# Reading a Binder Against Cytidine Deaminase, Swap by Swap

The target is cytidine deaminase. The binder is an antibody Fv made of two chains, VH and VL, each numbered sequentially from its first residue.

Target sequence: MDKRELMIVAEKAKEMAYAPYSNFKVGAALLAKDGVVFTGCNVENASYGATCCAERVAIFKAVSDGYKDFEAIAISGGKKFTYPCGICRQVLVEFNPDMRVIIGESNGELKEYKASELLPEFFGPKELK

Starting binder sequence: VH: QVQLVQSGAEVKKPGSSVKVSCKASGGNFKLRPISWVRQAPGQGLEWMGGIILLTDKPNYAQKFQGRVTITADESSAYMELSSLRSEDTAVYYCATFENIPERYGLDYWGQGTLVTVSS VL: DIQMTQSPSTLSASVGDRVTITCRASQNIIHHLAWYQQKPGKAPNLLIYKASILDTGVPSRFSGSGSGTEFTLTISSLQPDDLATYYCQQLRLPYTFGQGTKVEVK

Predicted structure:
Amino acid sequence: MDKRELMIVAEKAKEMAYAPYSNFKVGAALLAKDGVVFTGCNVENASYGATCCAERVAIFKAVSDGYKDFEAIAISGGKKFTYPCGICRQVLVEFNPDMRVIIGESNGELKEYKASELLPEFFGPKELK
Amino acid sequence: QVQLVQSGAEVKKPGSSVKVSCKASGGNFKLRPISWVRQAPGQGLEWMGGIILLTDKPNYAQKFQGRVTITADESSAYMELSSLRSEDTAVYYCATFENIPERYGLDYWGQGTLVTVSS
Amino acid sequence: DIQMTQSPSTLSASVGDRVTITCRASQNIIHHLAWYQQKPGKAPNLLIYKASILDTGVPSRFSGSGSGTEFTLTISSLQPDDLATYYCQQLRLPYTFGQGTKVEVK
């Protein structure tokens, strides 16, 4: 129920995406521990390696605003389930391996994972000790 | 437009417990954090705690840790305060903020519930 | 918990006066501060969030400023409708309110 509501915010967020090269707009809605929501949309670059995914835009905005404890993220893409890329999976697990990752399809079906399920055996902060 | 409707006034004896309910109507309630704020007569506002319905995880002010329990179901939030004392006599409010990203001031308040603790 | 110290506790002013209320946080809260107005017998109303952003419908005579640990609410020209108690609230969990400032007419 509430994950559908977070998905609606993600769907609205993708409207602002800058995706002239792929024409593939992605939106993200990030839920902080206190219930504040941050949004992101993908920002493409002609140098594709400089592209920033919607998930990272949302997280970077949140961290820049002093939030680092995240409970859930909803990701809205195209007609098929849009899974976070490998870089974004690493960014998600950095902040919360147990983060709820909600992924939607245009027919309204939702899938939910833990961030750690999307990146098994992830490299985390304890690897740097 | 979100409306928050609270349960009615209560008179309680010292040592007992009270449970105040807060039901949302209109708008999208379930994403919103619900805060509980009290105000003793002639005194200021005191944040007691809150809950996010999505995660069902309460947060409490240190002063109330151990005496307050905040829970929620599909449409309502609840605040239970135990071991009541006369200084717990207050109006208890539920409050939330608009489901607009990056907005986090409490802009929707319930009507308040007077809890009177007396012998 | 973050302590919020609000001053003054009571303020007497005439209609038309510039009124200034301050809040000090015990640690850096960036801009995570809101201001509320409360009239007797009523629930509080949000005036300002993010330290400086007016809520919808709030008269432009209200303004907020500050960041970090020092914050100010200003009423540029006090009106009779502004006679109320004002509270700041920091919004880094767990949330806390200042003790309030009662604004009265001379």
């Amino acid at each position: 129920m509430d994950k559908r509501e977070l998905m609606i915010v993600a769907e609205k967020a993708k409207e602002m995406a800058y995706a002239p090269y792929s024409n593939f707009k992605v939106g993200a809605a990030l839920l902080a521990k206190d219930g504040v929501v941050f949004t992101g949309c993908n920002v493409e670059n002609a140098s594709y390696g400089a592209t920033c995914c919607a998930e990272r835009v949302a997280i970077f905005k949140a961290v820049s605003d002093g939030y680092k404890d995240f409970e859930a993220i909803a990701i809205s893409g195209g007609k098929k389930f849009t899974y976070p890329c490998g870089i974004c999976r690493q960014v998600l697990v950095e902040f919360n391996p147990d983060m709820r990752v909600i992924i939607g399809e245009s027919n309204g079906e939702l899938k939910e994972y833990k961030a750690s399920e999307l990146l098994p055996e992830f490299f985390g902060p304890k690897e740097l000790k | 437009q979100v409306q928050l409707v609270q349960s009615g006034a209560e008179v309680k004896k010292p040592g007992s417990s009270v449970k105040v309910s807060c039901k949302a109507s209109g708008g999208n309630f379930k994403l919103r954090p619900i805060s509980w704020v009290r105000q003793a007569p002639g005194q200021g506002l005191e944040w007691m705690g809150g809950i996010i319905l999505l995660t069902d995880k309460p947060n409490y002010a240190q002063k109330f840790q151990g005496r307050v329990t905040i829970t929620a179901d599909e449409s309502s939030a609840y605040m239970e305060l135990s071991s009541l004392r006369s200084e717990d006599t207050a109006v208890y409010y539920c409050a939330t903020f608009e489901n607009i990203p990056e907005r986090y001031g409490l802009d929707y308040w319930g009507q308040g519930t007077l809890v009177t603790v007396s012998s | 918990d973050i302590q919020m110290t609000q001053s003054p506790s009571t303020l007497s002013a005439s209609v038309g006066d510039r009124v200034t209320i301050t809040c000090r946080a015990s640690q850096n809260i960036i801009h995570h501060l809101a201001w509320y107005q409360q009239k007797p017998g009523k629930a509080p109303n949000l005036l300002i969030y993010k330290a400086s952003i007016l809520d919808t419908g709030v008269p432009s005579r209200f303004s907020g400023s500050g960041s970090g640990t020092e914050f100010t609410l200003t009423i540029s020209s006090l009106q009779p409708d502004d006679l109320a108690t004002y509270y700041c609230q920091q919004l880094r969990l767990p949330y806390t309110f200042g003790q309030g400032t009662k604004v009265e007419v001379k």

Every structure and every verdict on binding below is a computed prediction, derived from a score on a modelled interface and not from a laboratory measurement.

## 1. VH P33I

The first swap replaced P33, in CDR-H1 of VH, with isoleucine. The variant ranked far better than the starting design, so P33I was carried forward and this variant became the reference.

The local contact hardly explains the gain, since proline and isoleucine both rested against the target's G35. What changed was the predicted pose of the whole binder. After the shift, VH N28 formed a hydrogen bond with the target's E5, VH L31 reached V9 instead of L6, and the backbone of VH L54 paired with the backbone of D2. VH L54 gave up a backbone hydrogen bond to the target's R100, and VH I52 moved off K33. The benefit may therefore lie in the new pose more than in position 33 itself.

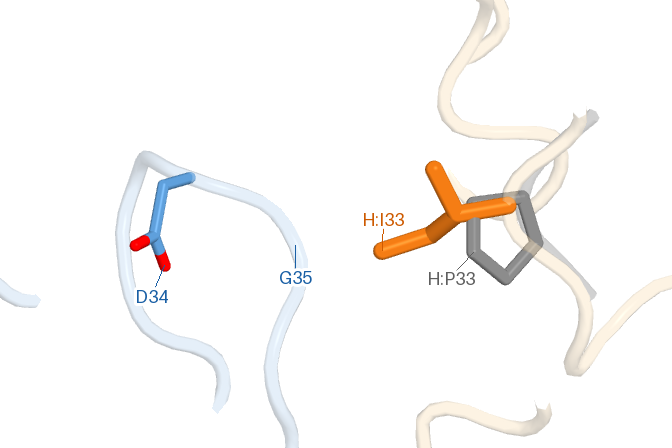
VH P33I beside the target's D34 and G35 (blue), with the old proline in gray, laid onto the new pose, and the new isoleucine in orange. Here and below, any dashes link polar atoms that lie close in one sampled model; the text follows the consensus of the predictions, so the two can differ.

## 2. VH I100Y

I100 sits in CDR-H3 of VH, and here it became tyrosine. The variant scored about level with the reference, which stayed as it was.

Isoleucine had lain against two target valines, V9 and V37. Tyrosine kept V9 but traded V37 for T39. One nonpolar contact was thus exchanged for a contact with a more polar residue, and the two arrangements probably came out roughly even.

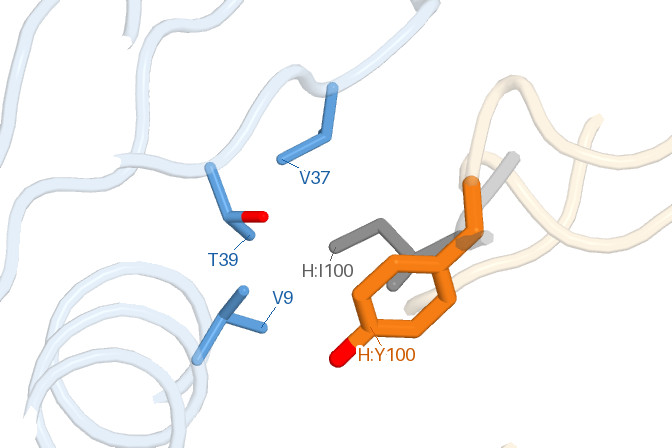
VH I100Y near the target's V9, V37 and T39, with isoleucine in gray and tyrosine in orange.

## 3. VH N28Y and L54S

Two VH swaps came together: N28Y in CDR-H1 and L54S in CDR-H2. By the score the variant was far inferior to the reference, and neither swap was kept.

In the reference, N28 made a hydrogen bond with the target's E5, while L54 rested against E5 and paired backbone to backbone with D2. For the variant, the prediction gave no placement reliable enough to say what replaced those contacts. Serine is smaller and more polar than leucine, which may have weakened the contact with E5, but the pair cannot show which swap did the harm.

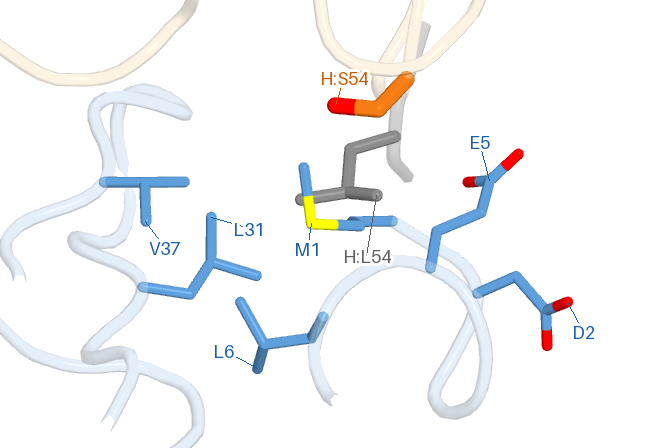
VH L54S, with leucine in gray and serine in orange, among the target's M1, D2, E5, L6, L31 and V37.

## 4. VH F97M

F97, at the start of CDR-H3 in VH, was changed to methionine. This was computed to be highly unfavorable, and the reference kept its phenylalanine.

Neither side chain held a lasting contact with the target in these models, so the effect must be indirect. Elsewhere, VH I33 lost G35, VH I52 lost D34 and VL H31 lost its packing against D65. In exchange, VH T55 gained the target's L31, VH P101 gained V36, and the side chain of VH K57 made a hydrogen bond to the backbone of K33. Perhaps the aromatic ring helps to hold the binder's own loops in shape, though the contacts cannot confirm it.

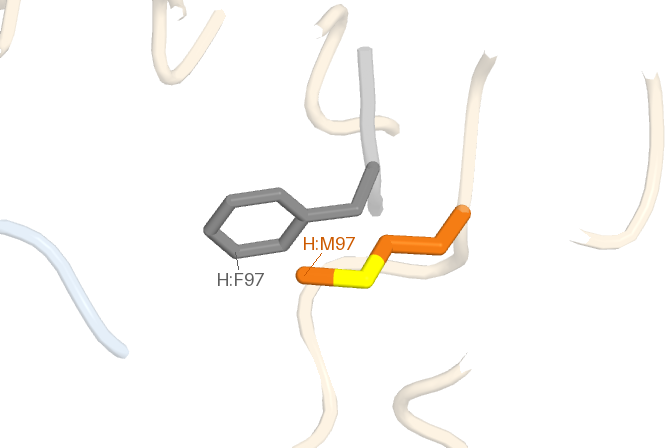
VH F97M, with phenylalanine in gray and methionine in orange, and no target residue close enough to be drawn.

## 5. VH I52D and T55R

Both swaps fell in CDR-H2 of VH: I52 became aspartate and T55 became arginine. The variant ranked worse than the reference, and both swaps were dropped.

I52 had lain against the target's D34 and G35, and aspartate only grazed them. Arginine did the opposite. Where T55 had touched only M1, R55 spread over L31, K33, D34, G35 and E71 and made a hydrogen bond to the backbone of K33. VH P101 also gained V36, and VL Y95 a hydrogen bond to D34, while VL H31 lost packing on D65 and VL H32 a hydrogen bond to Y67. All that new contact did not rescue the score. Placing a negative charge near the acidic D34 is a likely drawback, but the two swaps were never separated.

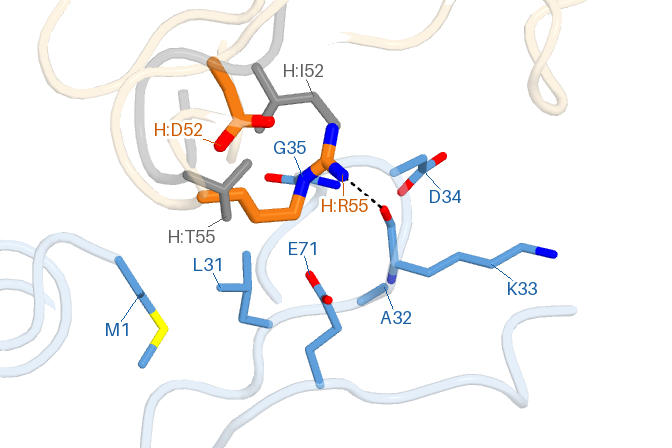
VH I52D and T55R, old side chains in gray and new ones in orange, facing the target's M1, L31, A32, K33, D34, G35 and E71.

## 6. VH N99T and I100T

Two neighbors in CDR-H3 of VH, N99 and I100, both became threonine. The variant scored above the reference and replaced it, so both threonines were carried forward.

N99 had used its side chain for a hydrogen bond to the backbone of the target's G35, and it also paired backbone to backbone with V37. T99 kept the V37 pairing and lay against G35 and V37, without the side-chain hydrogen bond. I100 had rested on V9 and V37, whereas T100 only brushed V37. VL H32 also lost its hydrogen bond to Y67. On paper the contacts thinned, so they do not explain the improvement, nor do they show which threonine mattered.

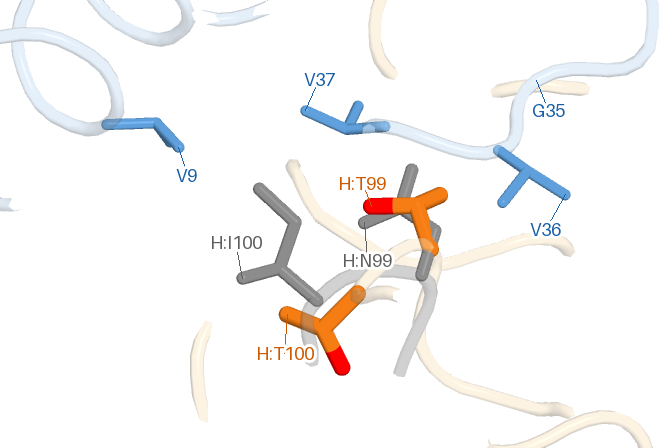
VH N99T and I100T beside the target's V9, G35, V36 and V37, with the old side chains in gray and the threonines in orange.

## 7. VH L54G and E102F

This variant joined L54G in CDR-H2 of VH to E102F in CDR-H3. It ranked far worse, and the reference was unchanged.

L54 had paired with the target's D2 through its backbone, and E102 had sat at the edge of contact with K61. No trustworthy placement was predicted for either new residue. Glycine removes the side chain at 54 altogether, and phenylalanine removes a negative charge near the basic K61. Either loss could have hurt, and the result does not divide the blame.

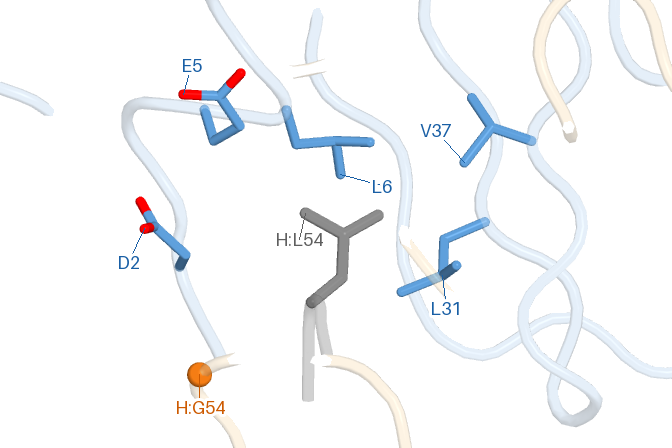
VH L54G, laid onto the earlier design's pose, near the target's D2, E5, L6, L31 and V37, with leucine in gray and the glycine position in orange.

## 8. VH P101V and Y104L

Two more CDR-H3 positions in VH changed together, P101 to valine and Y104 to leucine. The pair was computed to be favorable, scoring above the reference, and both swaps were carried forward.

P101 had lain against the target's F38, and V101 held no lasting contact. Y104 had covered V36, D65 and Y67 and made a hydrogen bond to D65, while L104 only skimmed V36 and Y67. Again the better score came with fewer contacts, and the models do not reveal why.

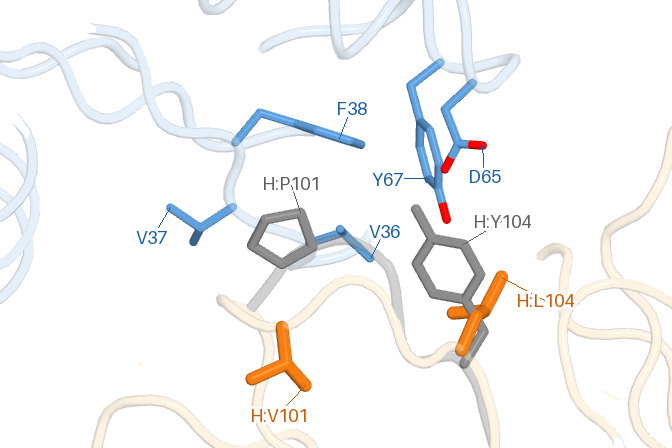
VH P101V and Y104L near the target's V36, V37, F38, D65 and Y67, with the old side chains in gray and the new ones in orange.

## 9. VH L54V

L54 in CDR-H2 of VH was tested by itself, as valine. The variant scored below the reference, and leucine stayed.

The backbone pairing with the target's D2 survived, so its loss cannot be the cause. The side chain, however, left E5 for D2 and the target's L31, and VH L31 let go of E5 as well. Valine is nonpolar like leucine but shorter, which probably cost it the reach to E5.

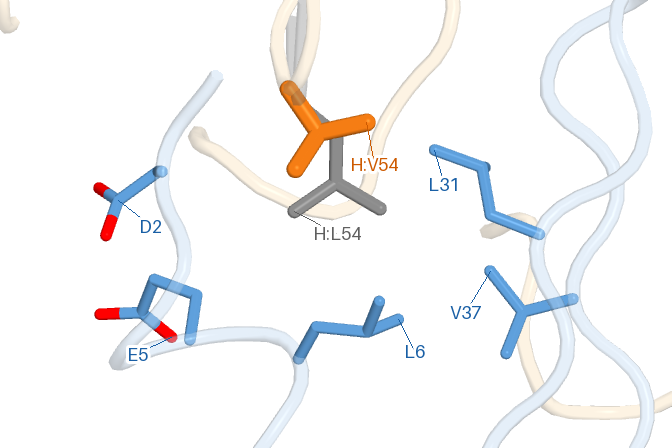
VH L54V among the target's D2, E5, L6, L31 and V37, with leucine in gray and valine in orange.

## 10. VH K30Y and VL L93Y

One swap was made in each chain: K30Y in CDR-H1 of VH and L93Y in CDR-L3 of VL. Together they ranked worse than the reference, and neither was kept.

K30 had formed a salt bridge with the target's D2 while resting against E5. Y30 kept only the E5 contact. In VL, leucine and tyrosine at position 93 both lay against D34. VH L31 and VH L54 also lost E5. Losing a positive charge beside acidic D2 is the plainest candidate for the drop, though L93Y could have contributed.

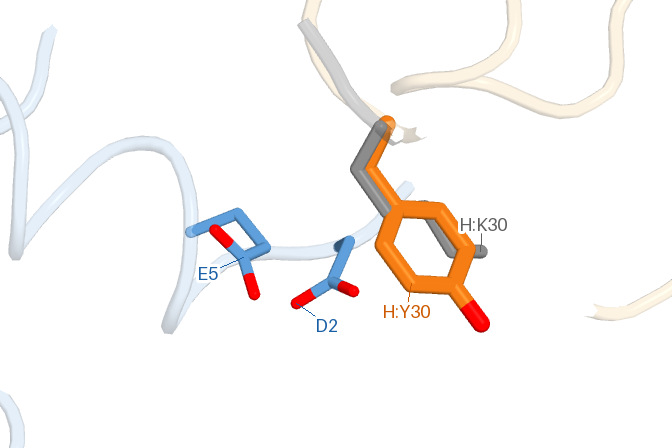
VH K30Y beside the target's D2 and E5, with lysine in gray and tyrosine in orange.

## 11. VH I33Q and VL R92K

Here the isoleucine gained earlier at VH 33 became glutamine, and R92 in CDR-L3 of VL became lysine. By the score the variant was inferior, so I33 and R92 remained in the reference.

Both positions lost their contacts. I33 had rested against the target's G35, and the side chain of R92 had made a hydrogen bond to the backbone of G66. Neither replacement held on to the target. Lysine preserved the positive charge of arginine, so charge alone was evidently not enough to keep the modelled G66 contact. How much each swap cost is unresolved.

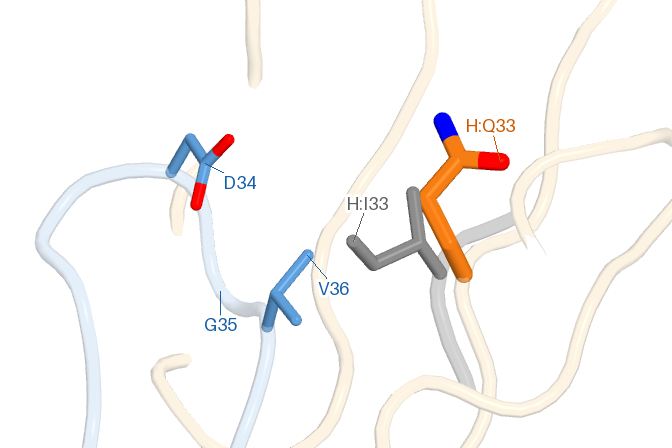
VH I33Q near the target's D34, G35 and V36, with isoleucine in gray and glutamine in orange.

## 12. VH T99Q and L104W

Two of the residues carried forward in CDR-H3 of VH were enlarged: T99 to glutamine and L104 to tryptophan. The result ranked worse, and the reference held.

Contact near the swaps actually grew. Q99 kept the backbone pairing with the target's V37 and added a side-chain hydrogen bond to the backbone of G35, though it left V36. W104 covered V36, F38, D65 and Y67, where L104 had only skimmed V36 and Y67. VH L54 also gained the target's L31. The losses were in VL, where K50 gave up its salt bridge with D65 and H31 its packing there. The bulk of tryptophan may have disturbed that side, but T99Q cannot be excluded.

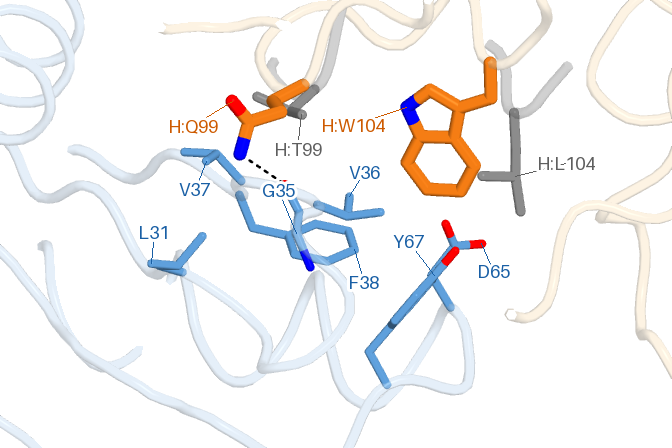
VH T99Q and L104W among the target's L31, G35, V36, V37, F38, D65 and Y67, with the old side chains in gray and the new ones in orange.

## 13. VH N28I and L54Q

Positions 28 and 54 of VH changed together once more, this time to isoleucine and glutamine. The variant was computed to be far less favorable than the reference, which was retained.

I28 merely grazed the target's E5, with which N28 had made a hydrogen bond. Q54 looked busy: it paired through its backbone with M1 and D2, lay against the target's L31, and made a side-chain hydrogen bond to the backbone of G35. It did lose E5. Isoleucine's side chain cannot form a hydrogen bond with E5, which may account for part of the fall, but the share due to L54Q is unknown.

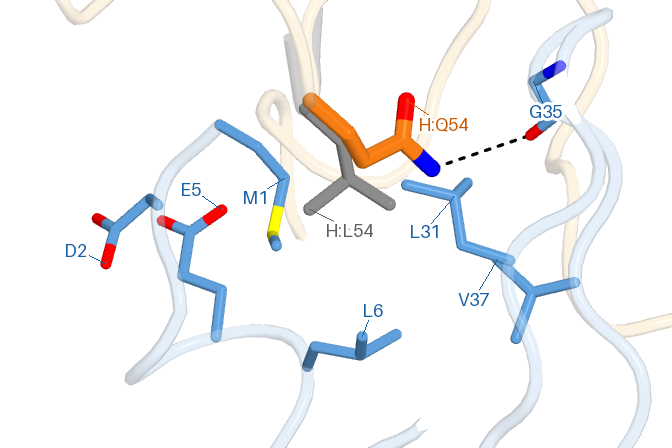
VH L54Q near the target's M1, D2, E5, L6, L31, G35 and V37, with leucine in gray and glutamine in orange.

## 14. VH I52Y

I52 in CDR-H2 of VH was swapped on its own for tyrosine. The variant ranked far below the reference, and isoleucine was kept.

Tyrosine still lay against the target's D34 and G35, just as isoleucine had. The damage appeared around it: VH I33 and VH T99 both lost G35, and VH L31 lost E5, against a single gain between VH T55 and the target's L31. The larger tyrosine probably crowded its neighbors away from the surface.

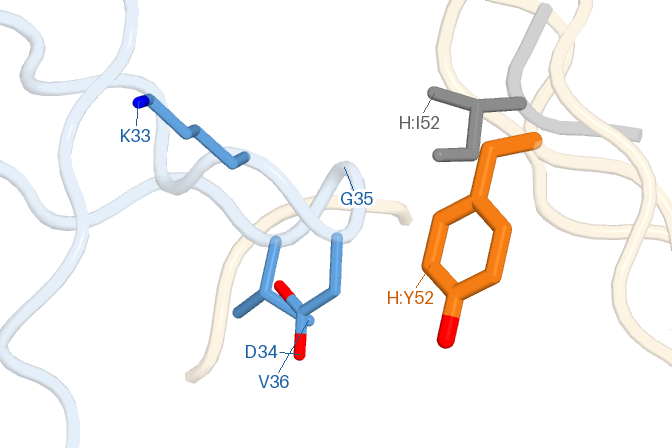
VH I52Y beside the target's K33, D34, G35 and V36, with isoleucine in gray and tyrosine in orange.

## 15. VL H31N

H31, in CDR-L1 of VL, became asparagine. The score was about the same, and the reference kept its histidine.

H31 had lain against the target's D65 and made a hydrogen bond with it, whereas N31 only grazed that residue. The smaller side chain lost most of the contact at almost no predicted cost, so this hydrogen bond probably contributed little to the score.

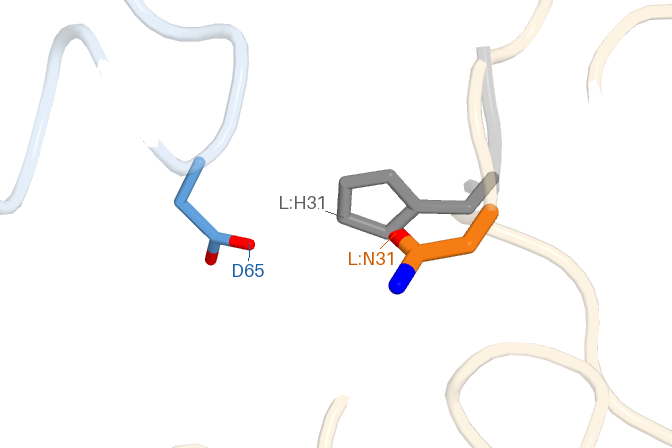
VL H31N next to the target's D65, with histidine in gray and asparagine in orange.

## The best design

The overall best was the reference set by the eighth variant. It carries P33I, N99T, I100T, P101V and Y104L, all in VH, and ranked far better than the starting design.

Final binder sequence: VH: QVQLVQSGAEVKKPGSSVKVSCKASGGNFKLRIISWVRQAPGQGLEWMGGIILLTDKPNYAQKFQGRVTITADESSAYMELSSLRSEDTAVYYCATFETTVERLGLDYWGQGTLVTVSS VL: DIQMTQSPSTLSASVGDRVTITCRASQNIIHHLAWYQQKPGKAPNLLIYKASILDTGVPSRFSGSGSGTEFTLTISSLQPDDLATYYCQQLRLPYTFGQGTKVEVK

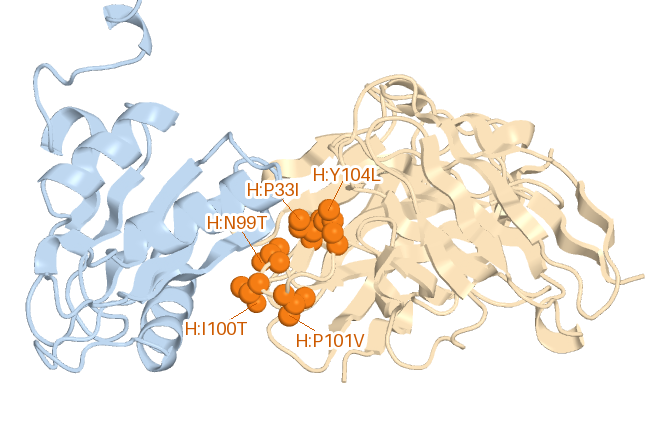
The whole final complex, with the target in pale blue, the binder in pale orange, and the side chains that differ from the start as orange spheres.

## What this target wants from a binder

The predictions favor a VH that settles closely on the target's D34 to V37 stretch. Position 33 should be nonpolar: isoleucine was far better than proline, and glutamine was worse, though alongside a VL swap. Position 52 also favors isoleucine, since tyrosine alone was far worse and aspartate did poorly in a pair. Position 97 favors phenylalanine over methionine, even without a lasting contact.

Near the acidic D2 and E5, leucine at VH 54 looks hard to replace. Valine alone was worse, and serine, glycine and glutamine all appeared in losing pairs. K30 and N28 seem worth keeping for their modelled salt bridge and hydrogen bond, though their swaps were never tested alone.

In CDR-H3, small or modest side chains were favored at 99, 100, 101 and 104, but only as pairs, and I100Y was neutral in an earlier background. In VL, R92 reaches G66 and K50 pairs with D65, although R92K was tested only with another swap and K50 was never changed. H31 appears tolerant.

The predictions advise against negative charge near D34, bulk at VH 52 and, more tentatively, bulk at VH 104. They also warn against counting contacts: several variants gained them and ranked worse, while two improvements came with fewer.